Engineer: The target is an ImmA/IrrE family metallo-endopeptidase from a Clostridiales bacterium, possibly just one domain of it. The binder is an 82-residue helical minibinder.

Target sequence: MAFVPRTDVALHYACAVLQDCRISRLPVDPLEVAASSGISVFPLSQVMQNPAWQPWNLPSALGMTDAITIAYPAFCIIYRDEARDPGRLRWAVAHELGHLFMNHFRDFPDQMNPGLSADSTLEEEADVFARNLLAPVPLVDVIRFNRPRQARAPLFGLSRTAWMKRLDTLGEDRSLISEEMADAVLYPFRSFLLNRRCPQCGKLFEDRRDTGRCPQCGSEELEWVLE

Starting binder: MRDDDDDDDDEDEEIIREYIEELEELLEDDLDDPEKILNFIRAMNVLYDRIEDRKDSDDYEELDEKYKEFYKEFVRKVRRNQ

What is the site like?

Analyst: It is a mostly helical surface where the target's nonpolar Val142, Phe145, Leu186, Leu194, Trp224 and Leu226 lie beside its acidic Asp141, Glu179 and Asp183. The binder lays helix 2 across it, with helix 3 in support. All structures and binding effects discussed here are inferred by computation, not measured. Each variant is compared with the reference, meaning the best design so far.

Engineer: What does P34T do, near the start of binder helix 2?

Analyst: It is predicted to impair binding severely. Pro34 rests against the target's Arg190 and Trp224, whereas the threonine variant has no reliable placement. Proline's rigid ring may both suit the tryptophan surface and define the start of the helix. Pro34 stays.

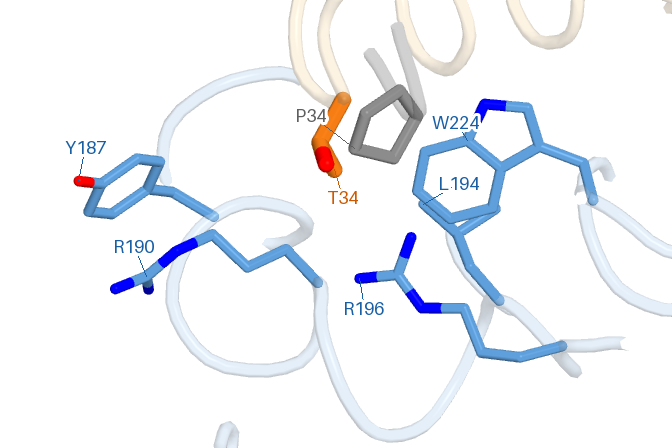
P34T beside target Arg190 and Trp224, with the old side chain in gray, the new one in orange and target residues in blue. These views use one predicted model apiece and draw its polar contacts as dashes; the text counts only contacts that most of the models share.

Engineer: How about R42I with M44Q, both in helix 2?

Analyst: This variant is predicted to bind much more weakly and is dropped. Binder Arg42 forms salt bridges with target Glu179 and Asp183, while binder Met44 lies against target Phe145. No dependable pose emerges after the edits. Losing either the charge pairing or the nonpolar contact could be responsible.

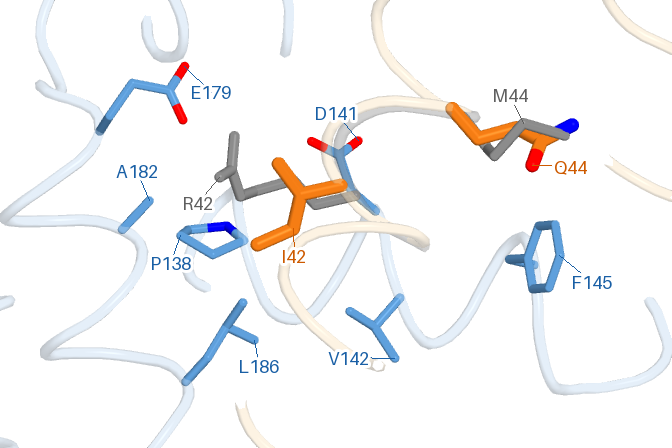
R42I and M44Q overlaid on the earlier design's pose, near target Phe145 and Glu179.

Engineer: And N81I, at the end of helix 3?

Analyst: The edit is predicted to be neutral. Neither asparagine nor isoleucine keeps a steady contact with the target, so the added nonpolar surface apparently has nothing to cover. The reference is unchanged.

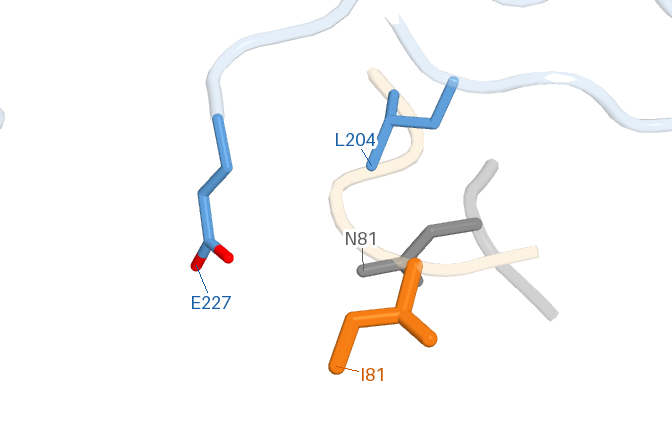
N81I shown with target Leu204 and Glu227.

Engineer: What happens with I41Q, midway along helix 2?

Analyst: It is predicted to be strongly deleterious. Ile41 nestles among the target's Val142, Phe145 and Leu226, and with glutamine the binder cannot be placed with confidence. A polar amide needs hydrogen bonds to offset its burial, and in this sequence context it may not secure them. The starting design remains the reference.

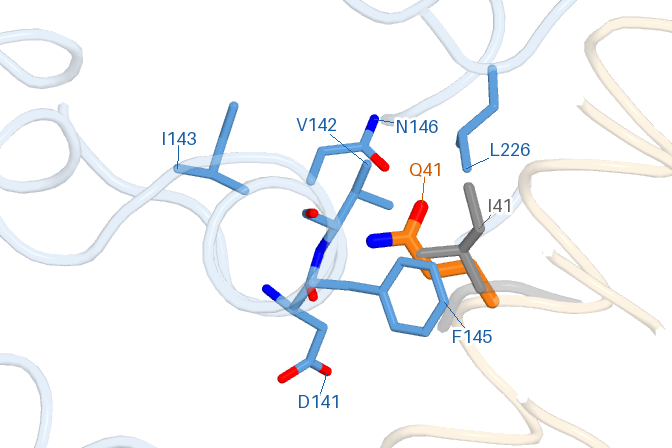
I41Q superimposed on the earlier design's pose, among target Val142, Phe145, Asn146 and Leu226.

Engineer: What about R42I alone?

Analyst: Binding is predicted to be weaker, so Arg42 stays. Isoleucine keeps contact with target Pro138 and reaches Val142 and Leu186, but cannot pair with Glu179 or Asp183. Nonpolar contact seems a poor substitute for those salt bridges. The setback is smaller than with M44Q included, which suggests that M44Q adds harm in that pair.

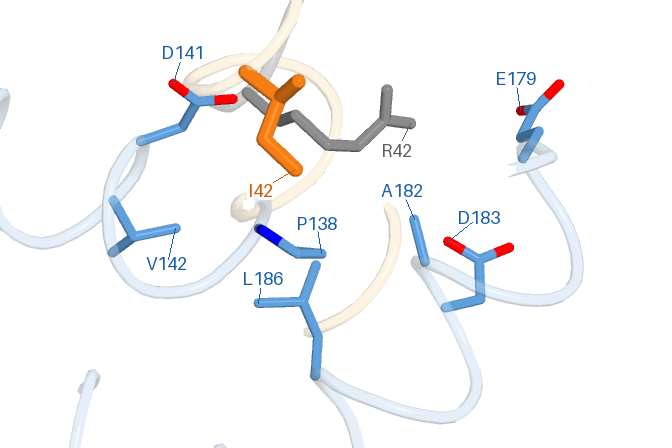
R42I with target Pro138, Val142, Glu179, Asp183 and Leu186.

Engineer: Suppose I41Q comes with N45Q, one helical turn along?

Analyst: Together they are predicted to impair binding greatly, and neither is kept. Binder Asn45 hydrogen-bonds to target Asp141, next to the nonpolar contacts of binder Ile41, but the variant has no trustworthy pose to compare. Since I41Q alone behaves similarly, this says little about N45Q.

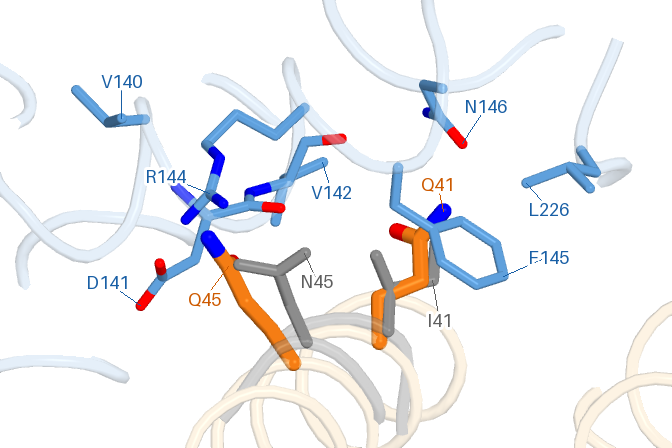
I41Q and N45Q laid onto the earlier design's pose, near target Asp141, Val142 and Phe145.

Engineer: How does N39R fare, also in helix 2?

Analyst: The variant is predicted to bind much more tightly. Asparagine's hydrogen bond to target Asp183 becomes a salt bridge, and binder Arg42 gains contact with target Leu186. A long, positive side chain plausibly suits this acidic edge, especially on a binder so rich in acidic residues itself. N39R joins the reference.

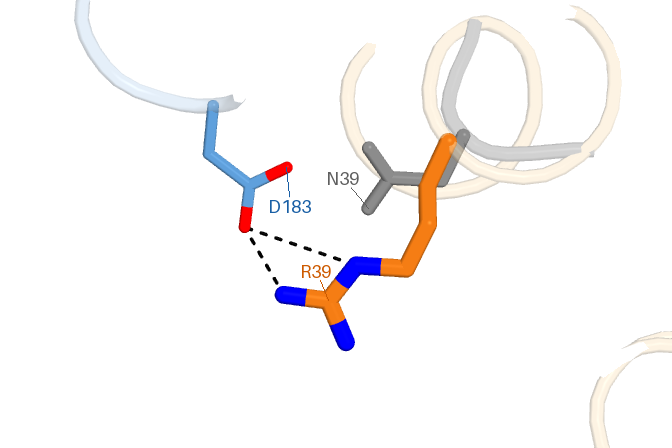
N39R and target Asp183.

Engineer: What does the neighboring edit L38M do?

Analyst: It is predicted to be highly deleterious. Leu38 fits among target Val142, Leu186, Arg190, Leu193 and Leu194. Methionine keeps most of these but loses Val142. Binder Asn45 also shifts its contacts, leaving target Arg144 and gaining a hydrogen bond to the Asp141 backbone. Branched leucine probably fills this hollow better than slender, flexible methionine, and it is retained.

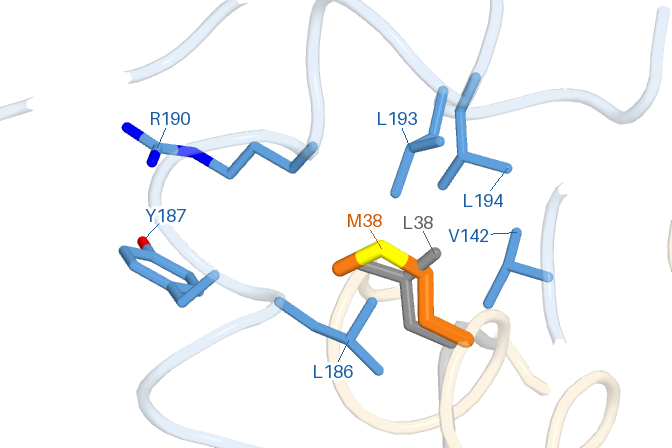
L38M among target Val142, Leu186, Arg190, Leu193 and Leu194.

Engineer: And Q82R, at the binder's C-terminus?

Analyst: Binding is predicted to be essentially unchanged. Glutamine has no lasting partner, and arginine only grazes target Glu223. A charge on a loose chain end is probably too mobile to add much. The edit is not adopted.

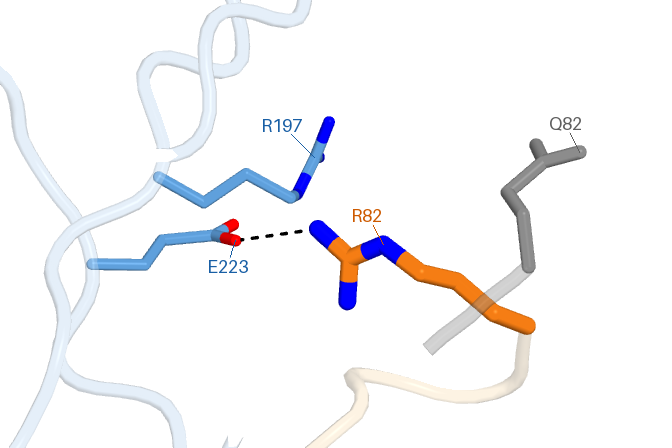
Q82R near target Arg197 and Glu223, with the old binder laid onto the new pose.

Engineer: What about R79K plus N81D in helix 3?

Analyst: The pair is predicted to be neutral. In the reference, Arg79 only brushes target Glu227, while lysine forms a salt bridge with it and touches Leu226. Binder position 81 still has no steady partner. The extra contacts bring no evident benefit, so the reference stands.

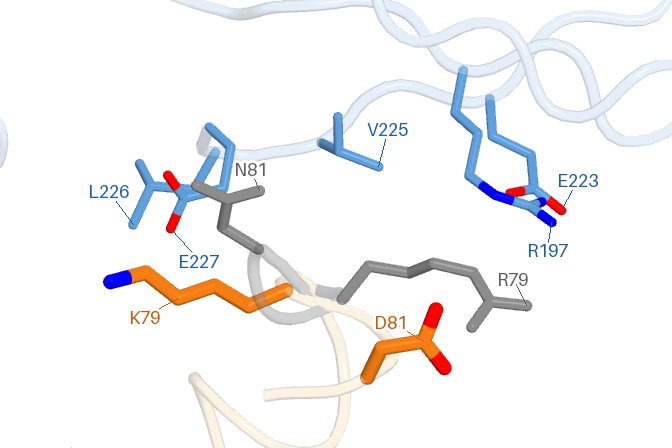
R79K and N81D with target Val225, Leu226 and Glu227.

Engineer: And L38M combined with Y71L, from helix 3?

Analyst: That variant is predicted to bind far more weakly and is set aside. Met38 holds on to target Leu186 and Arg190 but loses Val142, Leu193 and Leu194. Binder Leu71 touches target Phe145, as the tyrosine does. L38M could account for the loss by itself, leaving the effect of Y71L unknown.

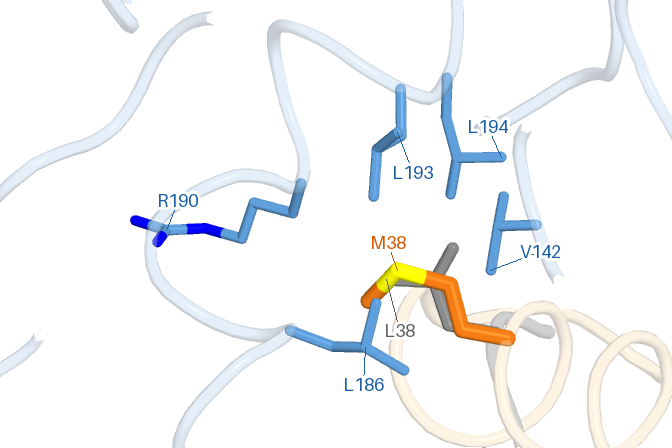
L38M shown with target Val142, Leu186, Arg190 and Leu194.

Engineer: What comes of E22L in helix 1 with R79E in helix 3?

Analyst: These edits are predicted to impair binding sharply. Leu22 removes a negative charge near target Glu179 but makes no steady contact. The binder takes a different pose, in which position 79 leaves target Glu227 and meets target Pro55. Repulsion between the new glutamate and Glu227 might contribute, though the two edits cannot be separated here. The reference still carries only N39R.

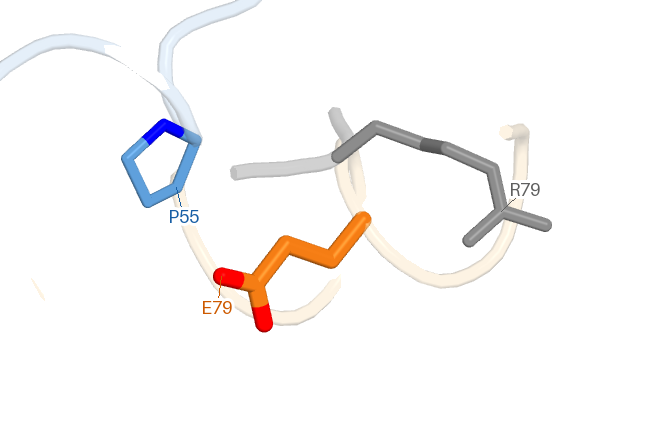
R79E beside target Pro55, with the old binder overlaid on the new pose.

Engineer: How about V46I, back in helix 2?

Analyst: It is predicted to improve binding and is carried forward. Both side chains lean on target Arg174, and isoleucine's extra carbon may cover the nonpolar stem of that arginine more fully. The contacts alone do not explain the gain, since binder Arg42 also loses its packing against target Asp141 and Leu186.

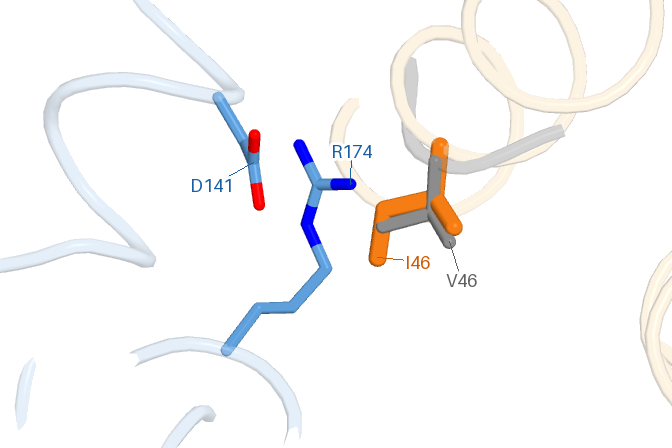
V46I with target Asp141 and Arg174.

Engineer: What if E22L is paired with I41Q?

Analyst: The combination is predicted to be beneficial, and both edits enter the reference. Gln41 keeps isoleucine's contacts with target Val142 and Phe145, and adds hydrogen bonds to Asn146 and the backbone of Leu226. Leu22 only skims target Glu179 but removes a like charge beside it, and binder Tyr19 now hydrogen-bonds to that glutamate. Binder Leu31 and Ile37 also reach target Leu226, while binder Val78 loses target Val225.

Engineer: Why would glutamine behave differently this time?

Analyst: Its amide now has partners, which may offset the cost of burial. E22L, the inherited N39R and V46I, or some combination could make that fit possible, so neither new edit can take the credit alone.

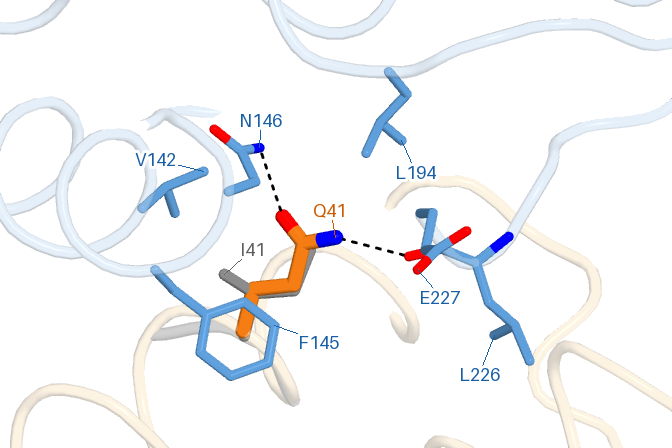
I41Q among target Val142, Phe145, Asn146 and Leu226.

Engineer: What does R42Y do on this background?

Analyst: The variant is predicted to bind more weakly. Tyrosine preserves contact with target Pro138 and Ala182 and adds Asp141, but gives up the salt bridge to Glu179. Binder Leu31 and Ile37 lose target Leu226, although binder Arg79 pairs with target Glu227. As with isoleucine, packing seems unable to replace the positive charge, so Arg42 remains.

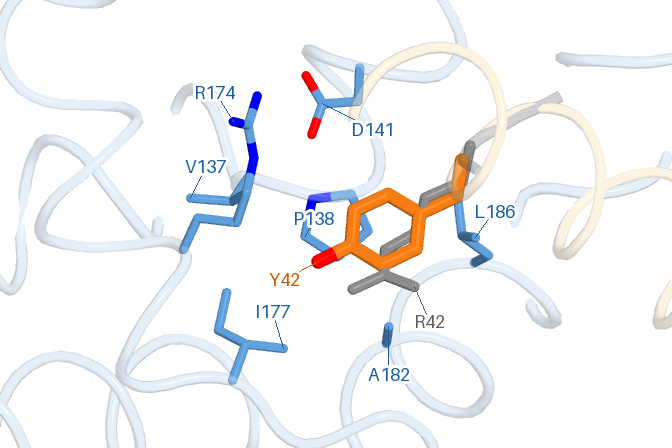
R42Y beside target Pro138, Asp141 and Ala182.

Engineer: And N45Q as a single edit?

Analyst: It is predicted to be neutral and is not kept. Both amides lie against target Asp141 and Arg144. The longer glutamine swaps a hydrogen bond with Asp141 for one with the backbone of target Phe145, apparently an even trade.

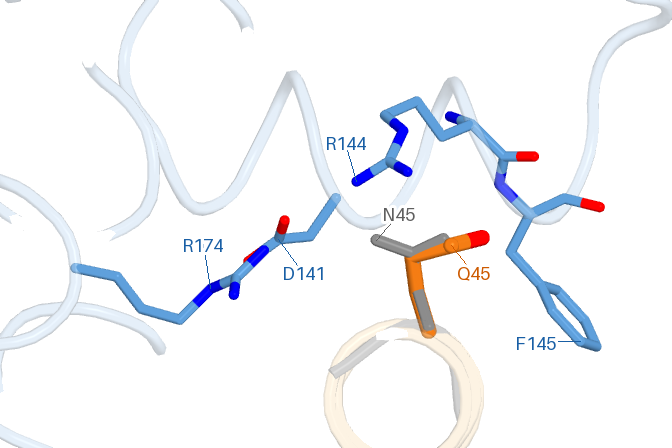
N45Q with target Asp141, Arg144 and Phe145.

Engineer: Which design is best overall?

Analyst: The one carrying E22L, N39R, I41Q and V46I. Its interface is modelled with confidence, and it is predicted to bind much more tightly than the starting design.

Final binder: MRDDDDDDDDEDEEIIREYIELLEELLEDDLDDPEKILRFQRAMNILYDRIEDRKDSDDYEELDEKYKEFYKEFVRKVRRNQ

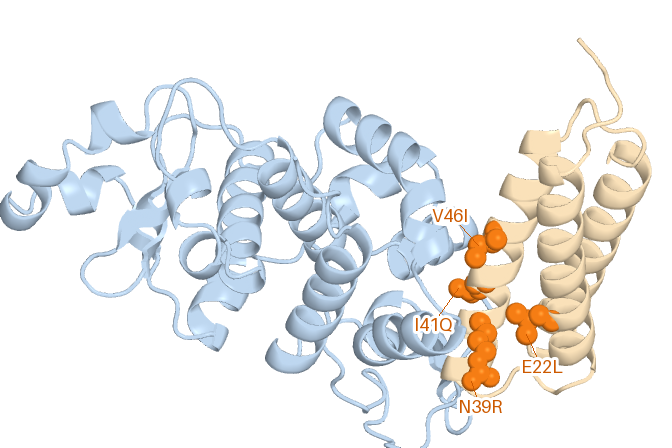
The whole final complex, with the target in pale blue, the binder in pale orange and side chains that differ from the start as orange spheres.

Engineer: So what does this target want from a binder?

Analyst: The predictions favor a helix with a closely fitted nonpolar face and a positive flank. Binder Pro34 sits against target Trp224, and binder Leu38 fills the hollow around target Val142 and Leu186. The binder's Met44, Tyr71 and Phe74 cover target Phase145, though their individual importance is unresolved. Arginines at binder positions 39 and 42 suit target Asp183 and Glu179, and isoleucine is preferred to valine at position 46, against target Arg174.

Glutamine at binder position 41 is favored only in context, here alongside Leu22, Arg39 and Ile46, with its amide bonded to target Asn146 and the Leu226 backbone. Binder position 45 accepts either amide, and the edits at 81 and 82 make little difference. The predictions argue against threonine at 34, methionine at 38, and trading the charge at 42 for nonpolar or aromatic bulk.